# Reading an antibody interface with a sulfur carrier protein

The target is the sulfur carrier subunit of molybdopterin synthase from Bacillaceae.

Target sequence: MNKVLFFAHLRDAVGKELIEINASGKTVGELKEELTEKYHLPRMETVMTAINEEFASNDEVIQDGDEIAFIPPVSGG

The binder is an antibody Fv, with VH and VL each numbered sequentially.

Starting design: VH: QVQLVQSGAEVKKPGASVKVSCKASGYTSTSNHMNWVRQAPGQGLEWMGEIIIKFGIPYYDEKFQGRVTMTRDTSISTAYMELSRLRSDDTAVYYCARLFEEGDTLKMYWGQGTTVTVSS VL: DIQMTQSPSFLSASVGDRVTITCRASQSIQILVAWYQQKPEKAPKRLIYKASILESGVPSRFSGSGSGTEFTLTISSLQPEDFATYYCQQVYVPIKTFGQGTKLEIK

Predicted starting complex, target first:
């Protein structure tokens, strides 16, 4: 099982800060696509992903027990 | 019971800075955002920004970019908003606000407001 | 920035009236709008999020609808405690903007 954390406008779109799903074996990019379709998430292509508080690329494969955070970009920053 | 308590009223001169604190209590699981909203006398609500508490990452409205700094100290459950190079039109009530999950819904809690007066 | 424009700016009504306040977004924001009530000298109170979902403790006479660029807040039977200023807010992007407000006054 995986914890998925949503921040900023993503939290508002999902209606929760956290969901629990099984994403083990999926890439970060695959998970983004699935969640975008399910929750109609705006601008997911620009969102940074952290796995266990470390930056992760879209190609990274999610492991069982991983905590995934989707962090929108900081403007101007 | 969730509660947001802000620091007291401040009077500042133009060019100074102000740092408003917002202490959260009564949480058993944490919302990871603190919003800051201000309201000048007789005016509407103006969203200033928010900070992701877990990572310390802020999002600022363009109007305040370069003058506002939002921080937090998780050890005392306190968020801060600092506004620099104050002008008379920064005179306003400054609010913190935080979303919290309550069953199947979200509920927003607000601080009591901090009046900041900027005058020569 | 996404601009939110409310209409009307002022609304005069009597207890028992049905009132409707409209908010228009400068671009499509799906259903990602919230509505707030603010009484004089008080912090705002969120009423509705995701266009139509009532926040906990909000009376059922309040309702919201809309998607895309046009949204409405409706009070089905106005009560004395509902005389306040109402704001919409977009939450579609990280920078969340308010409408200019609608002041609802007693006739």
């Amino acid at each position: 099982m995986n914890k998925v954390l949503f921040f900023a406008h993503l939290r508002d779109a999902v209606g929760k800060e956290l969901i629990e799903i099984n994403a083990s074996g999926k890439t970060v990019g695959e998970l983004k696509e699935e969640l975008t379709e399910k929750y109609h998430l705006p601008r997911m292509e620009t969102v940074m992903t952290a796995i266990n508080e470390e930056f992760a690329s879209n190609d990274e494969v999610i492991q069982d027990g991983d905590e995934i955070a989707f962090i929108p970009p900081v403007s101007g920053g | 019971q969730v509660q947001l308590v802000q620091s007291g009223a401040e009077v500042k001169k133009p060019g100074a800075s102000v740092k408003v604190s917002c202490k959260a209590s009564g949480y058993t699981s944490t919302s990871n955002h603190m919003n800051w909203v201000r309201q000048a006398p007789g005016q509407g609500l103006e969203w200033m920004g928010e900070i992701i508490i877990k990572f310390g990452i802020p999002y600022y409205d363009e109007k305040f970019q370069g003058r506002v700094t939002m921080t937090r100290d998780t050890s005392i459950s306190t968020a801060y908003m600092e506004l620099s190079r104050l002008r008379s039109d920064d005179t306003a009530v400054y609010y913190c606000a935080r979303l919290f999950e309550e069953g199947d819904t979200l509920k927003m809690y607000w601080g009591q407001g901090t009046t900041v007066t900027v005058s020569s | 920035d996404i601009q939110m424009t409310q209409s009307p700016s002022f609304l005069s009504a009597s207890v028992g009236d049905r009132v409707t306040i409209t908010c228009r977004a400068s671009q499509s924001i799906q259903i990602l709008v919230a509505w707030y009530q603010q009484k004089p000298e008080k912090a705002p109170k969120r009423l509705i999020y995701k266009a139509s979902i009532l926040e906990s403790g909000v009376p059922s006479r309040f309702s919201g609808s809309g998607s895309g660029t046009e949204f409405t807040l409706t009070i089905s039977s106005l009560q004395p405690e509902d005389f306040a200023t109402y704001y919409c807010q977009q939450v579609y992007v990280p920078i969340k903007t308010f409408g200019q407000g609608t002041k609802l006054e007693i006739k």

The site on the target includes a nonpolar patch of L5, F7, A50, A69 and I71, bordered by acidic E53 and E67. It extends across a helix carrying R11 and D12, and into loops bearing E17, P42, R43 and P72 to V74.

All structures and binding effects here are computed predictions, not experimental measurements. Each variant is built on and compared with the current lead, initially the starting design.

## The CDR-H2 and CDR-L3 contacts

Together, VH F55V and VL Y92H are predicted to impair binding. In CDR-H2, F55 lies against target F7, E53, A69 and I71, whereas valine holds no lasting contact. In CDR-L3, histidine still meets target P42, as tyrosine does. Losing the phenyl ring is the likelier cause, though the pairing prevents a firm assignment.

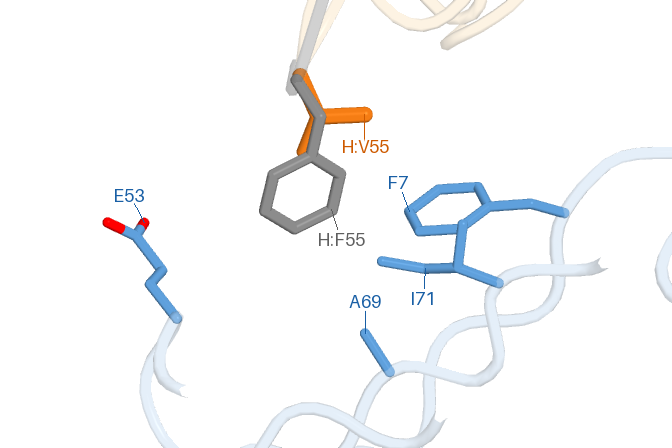
VH F55V, with the old side chain gray, the new one orange, and target F7, E53, A69 and I71 blue. The close-ups each come from a single predicted structure, whose polar contacts are dashed; only those that persist from model to model count as bonds in the text.

For VL V91L, predicted affinity stays about level, and the current lead stands. Either side chain rests against target D12, so the extra carbon appears to add little. Elsewhere, VH S31 loses its hydrogen bond to target E17.

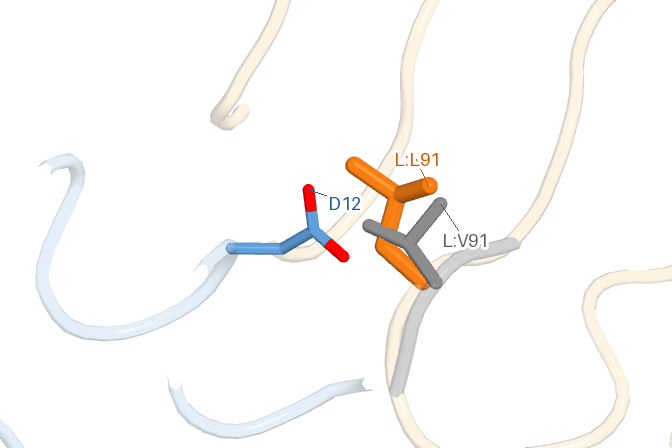
VL V91L beside target D12.

## From target E17 to the C-terminal loop

VH S31H with VH I57M has little computed effect and is not kept. Histidine gives up serine's hydrogen bond to target E17, while methionine settles against target V74, which isoleucine only grazes. Neighbouring VH residues gain contacts with target P73 and S75, so gains and losses may cancel.

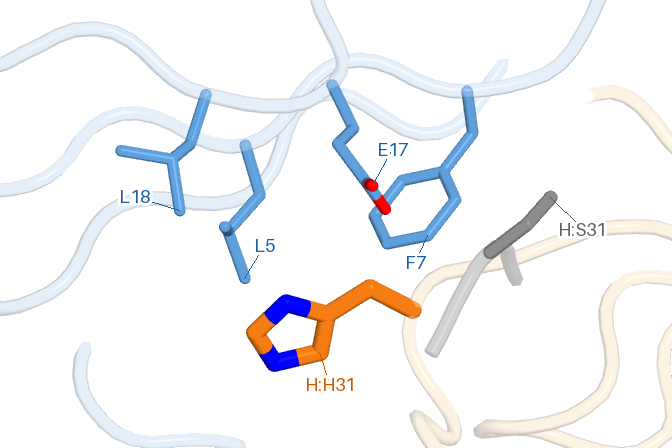
VH S31H near target L5, F7 and E17, with the old binder overlaid on the new pose.

After VH Y59W and VL Y92L, the modelled interface is far less stable. In the current lead, VH Y59 touches target A8, P72 and V74 and hydrogen-bonds to the P72 backbone, while VL Y92 meets target P42. The variant cannot be placed reliably on the target, so no new contacts are available to explain the drop.

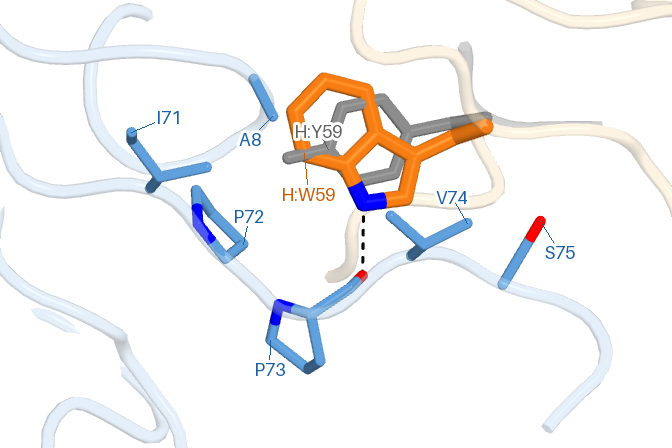
VH Y59W with target A8 and I71 through S75.

## Around target R11

The prediction for VH H33D is improved binding, and this variant becomes the current lead. In CDR-H1, histidine contacts target F7, A8 and R11, hydrogen-bonding to R11 and the A8 backbone. Aspartate keeps the backbone bond and forms a salt bridge with R11, while VH E50 gains contact with target A8. A small, negative side chain plausibly suits this spot beside an arginine.

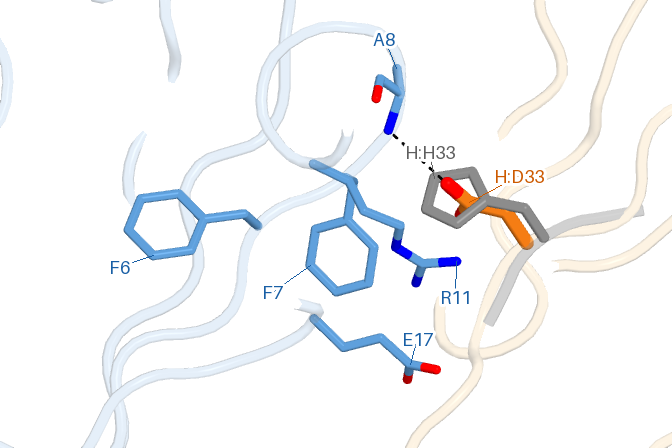
VH H33D among target F7, A8, R11 and E17.

VH L99R, in CDR-H3, seems binding-neutral in the model and is set aside. Arginine retains leucine's contact with target R11 and adds a salt bridge to target D12. It also brings positive charge close to R11, and that repulsion may offset the attraction.

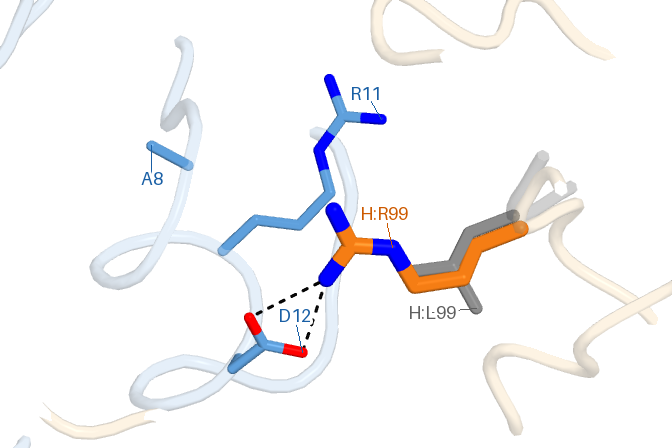
VH L99R beside target A8, R11 and D12.

When introduced together, VH N32Y and VL V93T improve predicted binding, and both join the current lead. Each position only brushes the target before and after. The gains appear elsewhere: VH D33 meets target F7, VH F55 reaches target A50, and the VL Y92 backbone hydrogen-bonds to target R43. The swaps may help seat the loops, but neither can be credited alone.

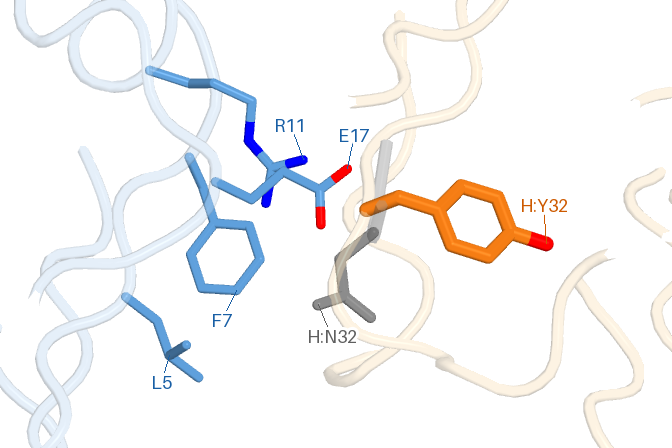
VH N32Y near target L5, F7, R11 and E17.

For VH S31T, expected affinity holds roughly steady, so serine stays. Threonine's extra methyl group comes with a new contact to target L5, without evident benefit. The hydrogen bond to target R11 uses the binder's backbone, which either residue can supply.

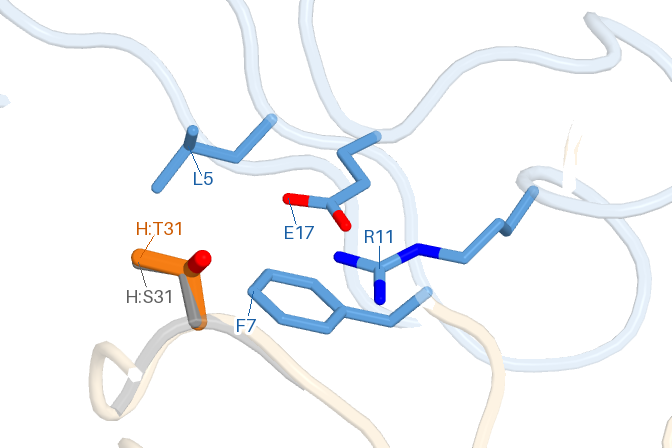
VH S31T with target L5, F7, R11 and E17.

## The VH loops across target F7, E17 and P72

VH K54H with VH Y59L greatly weakens predicted binding. Lysine forms salt bridges with target E53 and E67; the shorter, mostly neutral histidine offers a hydrogen bond to E53 and still touches target F7. Leucine preserves contact with target P72 and V74 but lacks the hydroxyl that bonds to the P72 backbone. Either polar loss could contribute.

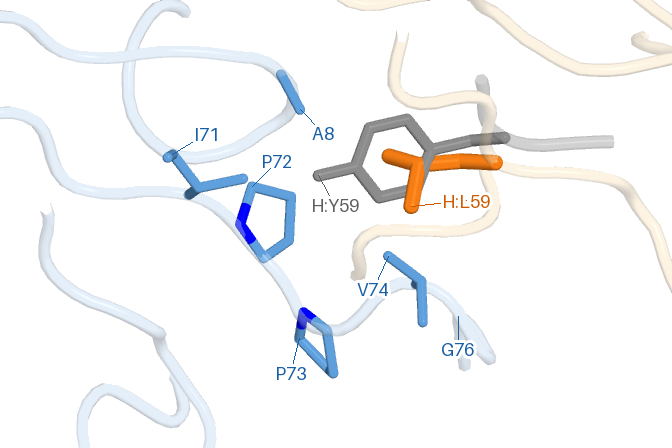
VH Y59L near target A8, I71, P72 and V74.

The interface after VH D33F is predicted to be much less stable. In the current lead, aspartate touches target F7 and bonds to the target A8 backbone, although its earlier salt bridge is no longer seen. Phenylalanine cannot make that hydrogen bond and lies against target R11 and E17 instead, while the VH S31 bond to R11 disappears. This single swap suggests that the position needs a compact polar group.

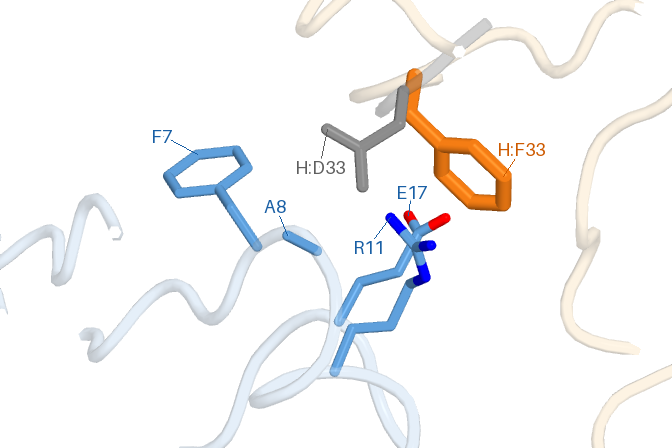
VH D33F among target F7, A8, R11 and E17.

With VH F100N, computed binding is essentially unchanged, and the swap is not carried forward. Both residues merely skim target E17, which may explain why such different side chains are tolerated.

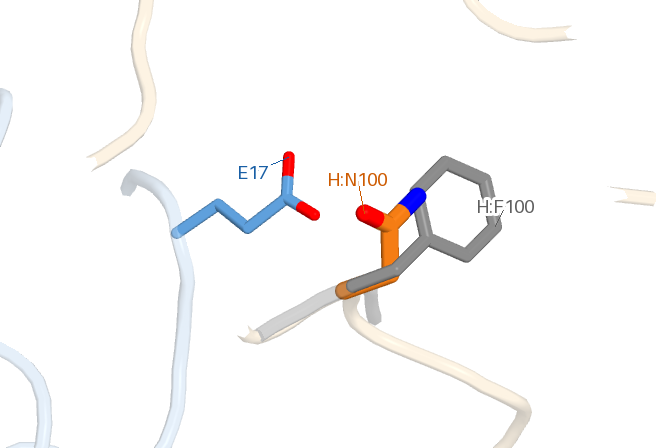
VH F100N near target E17.

VH F55W with VH E101Y seems to hurt binding badly in the model. Tryptophan keeps most of phenylalanine's partners but loses target A69, and neighbouring VH K54 loses its salt bridge to target E67. Tyrosine, like glutamate, contacts target K16 and E17, and it takes over target G15 from VH L106. The larger rings may displace their neighbours, though their separate effects are unknown.

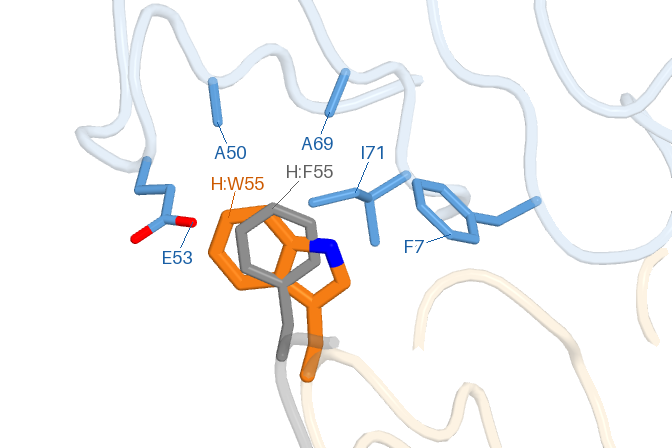
VH F55W with target F7, A50, E53, A69 and I71.

Introducing VH I52Y and VL T93E sharply impairs predicted binding. Isoleucine touches target F7, while tyrosine also spreads onto target A8, I71 and P72 and bonds to the A8 backbone. Meanwhile, VH D33 and E50 lose their packing on target F7 and A8, and VH K54 loses its bridge to target E53. Crowding is plausible, but the new VL charge could also matter, even though position 93 stays at the fringe.

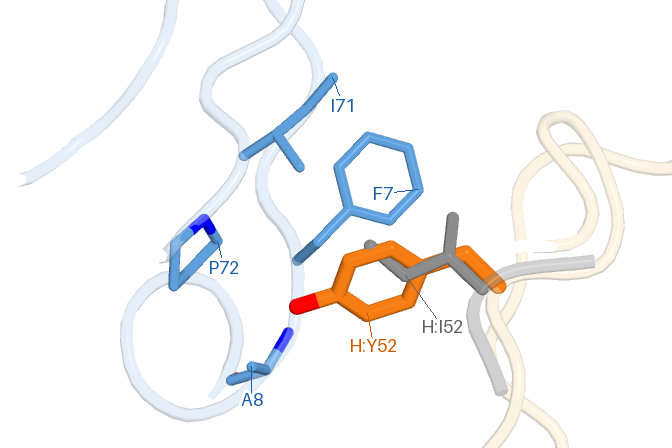
VH I52Y beside target F7, A8, I71 and P72.

## The VL side, around target D12 and R43

For VH Y32L with VL K96W, predicted affinity falls steeply. Leucine engages target F7 and E17 where tyrosine makes only glancing contact, but backbone hydrogen bonds from VH S31 and E101 are lost. Tryptophan removes lysine's salt bridge to target D12 and scarcely engages the helix. Either swap could be responsible.

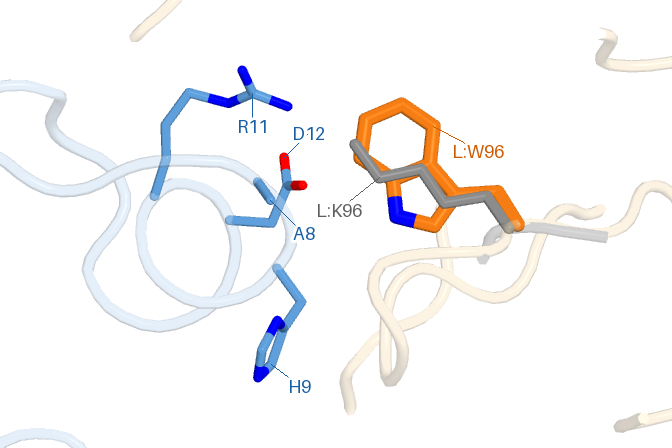
VL K96W near target A8, H9, R11 and D12.

VL Y92D has no appreciable effect on modelled binding, so tyrosine remains. Aspartate gives up the ring's packing against target P42 and R43, keeps the backbone hydrogen bond, and forms a salt bridge with R43. Charge pairing seems to compensate for the lost surface contact.

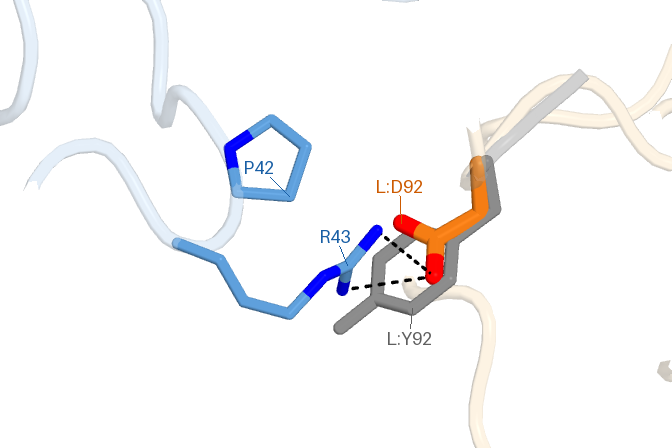
VL Y92D beside target P42 and R43.

After VL E55L, in CDR-L2, the interface is predicted to be more stable, and the swap enters the current lead. Neither residue has a persistent contact with the target. Elsewhere, VH L106 gains contact with target R11, and VL K96 loses its salt bridge to target D12, suggesting that this bridge is dispensable. The contacts do not explain the improvement.

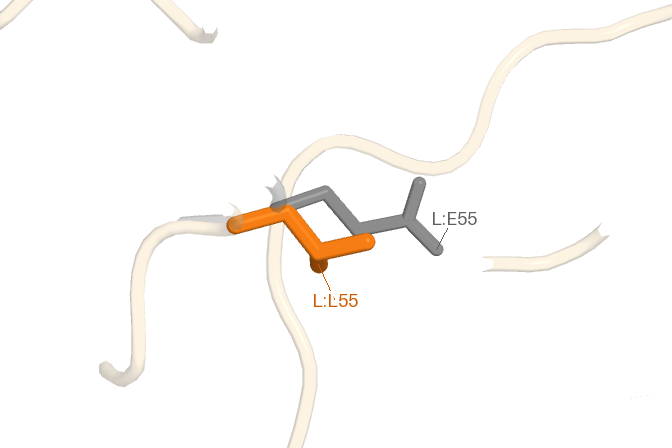
VL E55L, with no target residue near enough to draw.

The prediction for VH E101K with VL P94Q is weaker binding than the current lead. Lysine keeps its own backbone bond to target E17 but loses glutamate's bond to the E17 backbone and its packing against target K16 and E17. Glutamine trades proline's contacts with target H9 and P72 for a bond to the target P73 backbone. Either loss may matter, and the return of the VL K96 salt bridge does not make up the difference.

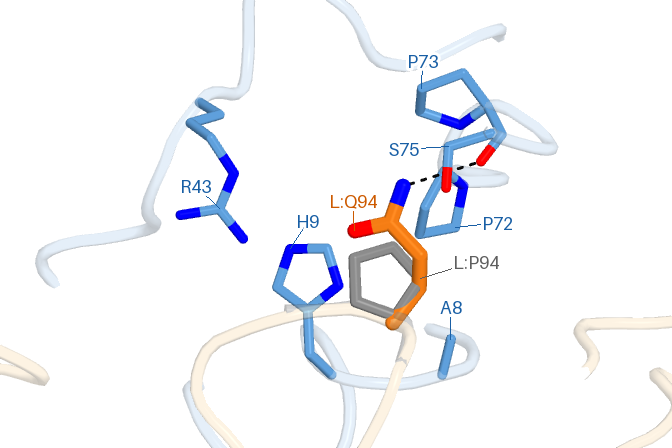
VL P94Q near target H9, R43, P72 and P73.

## The whole interface

The best design overall carries VH N32Y, VH H33D, VL E55L and VL V93T. It is predicted to bind far better than the starting design, and its interface is modelled with confidence.

Final design: VH: QVQLVQSGAEVKKPGASVKVSCKASGYTSTSYDMNWVRQAPGQGLEWMGEIIIKFGIPYYDEKFQGRVTMTRDTSISTAYMELSRLRSDDTAVYYCARLFEEGDTLKMYWGQGTTVTVSS VL: DIQMTQSPSFLSASVGDRVTITCRASQSIQILVAWYQQKPEKAPKRLIYKASILLSGVPSRFSGSGSGTEFTLTISSLQPEDFATYYCQQVYTPIKTFGQGTKLEIK

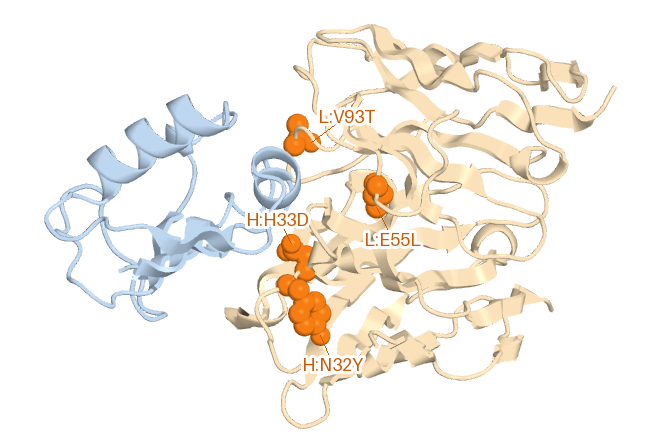
The final complex, with the target pale blue, the binder pale orange, and side chains that differ from the start as orange spheres.

The predictions favor a small polar residue at VH 33 that can bond to the target A8 backbone, with aspartate the best of those tried. Over the nonpolar patch around target F7 and I71, they favor the hydrophobic side chains of VH I52 and F55. Beside these, positive VH K54 pairs with target E53 and E67, and VH Y59 offers both a ring and a hydroxyl to target P72. VH E101 follows the target's K16 and E17 loop, and compact VL P94 fits against target H9 and P72. Apart from VH 33, these preferences rest on paired swaps and are less certain.

The predictions also favor keeping VH Y32 with VL T93, along with leucine at VL 55, despite their scant direct contact. VH 31, 57, 99 and 100 and VL 91 tolerate the alternatives tried, and VL 92 accepts tyrosine or aspartate beside target R43. The changes to avoid are a bulky nonpolar ring at VH 33 and, more tentatively, enlarging VH 52, resizing VH 55, or removing the charge at VH 54 or the tyrosine at VH 59.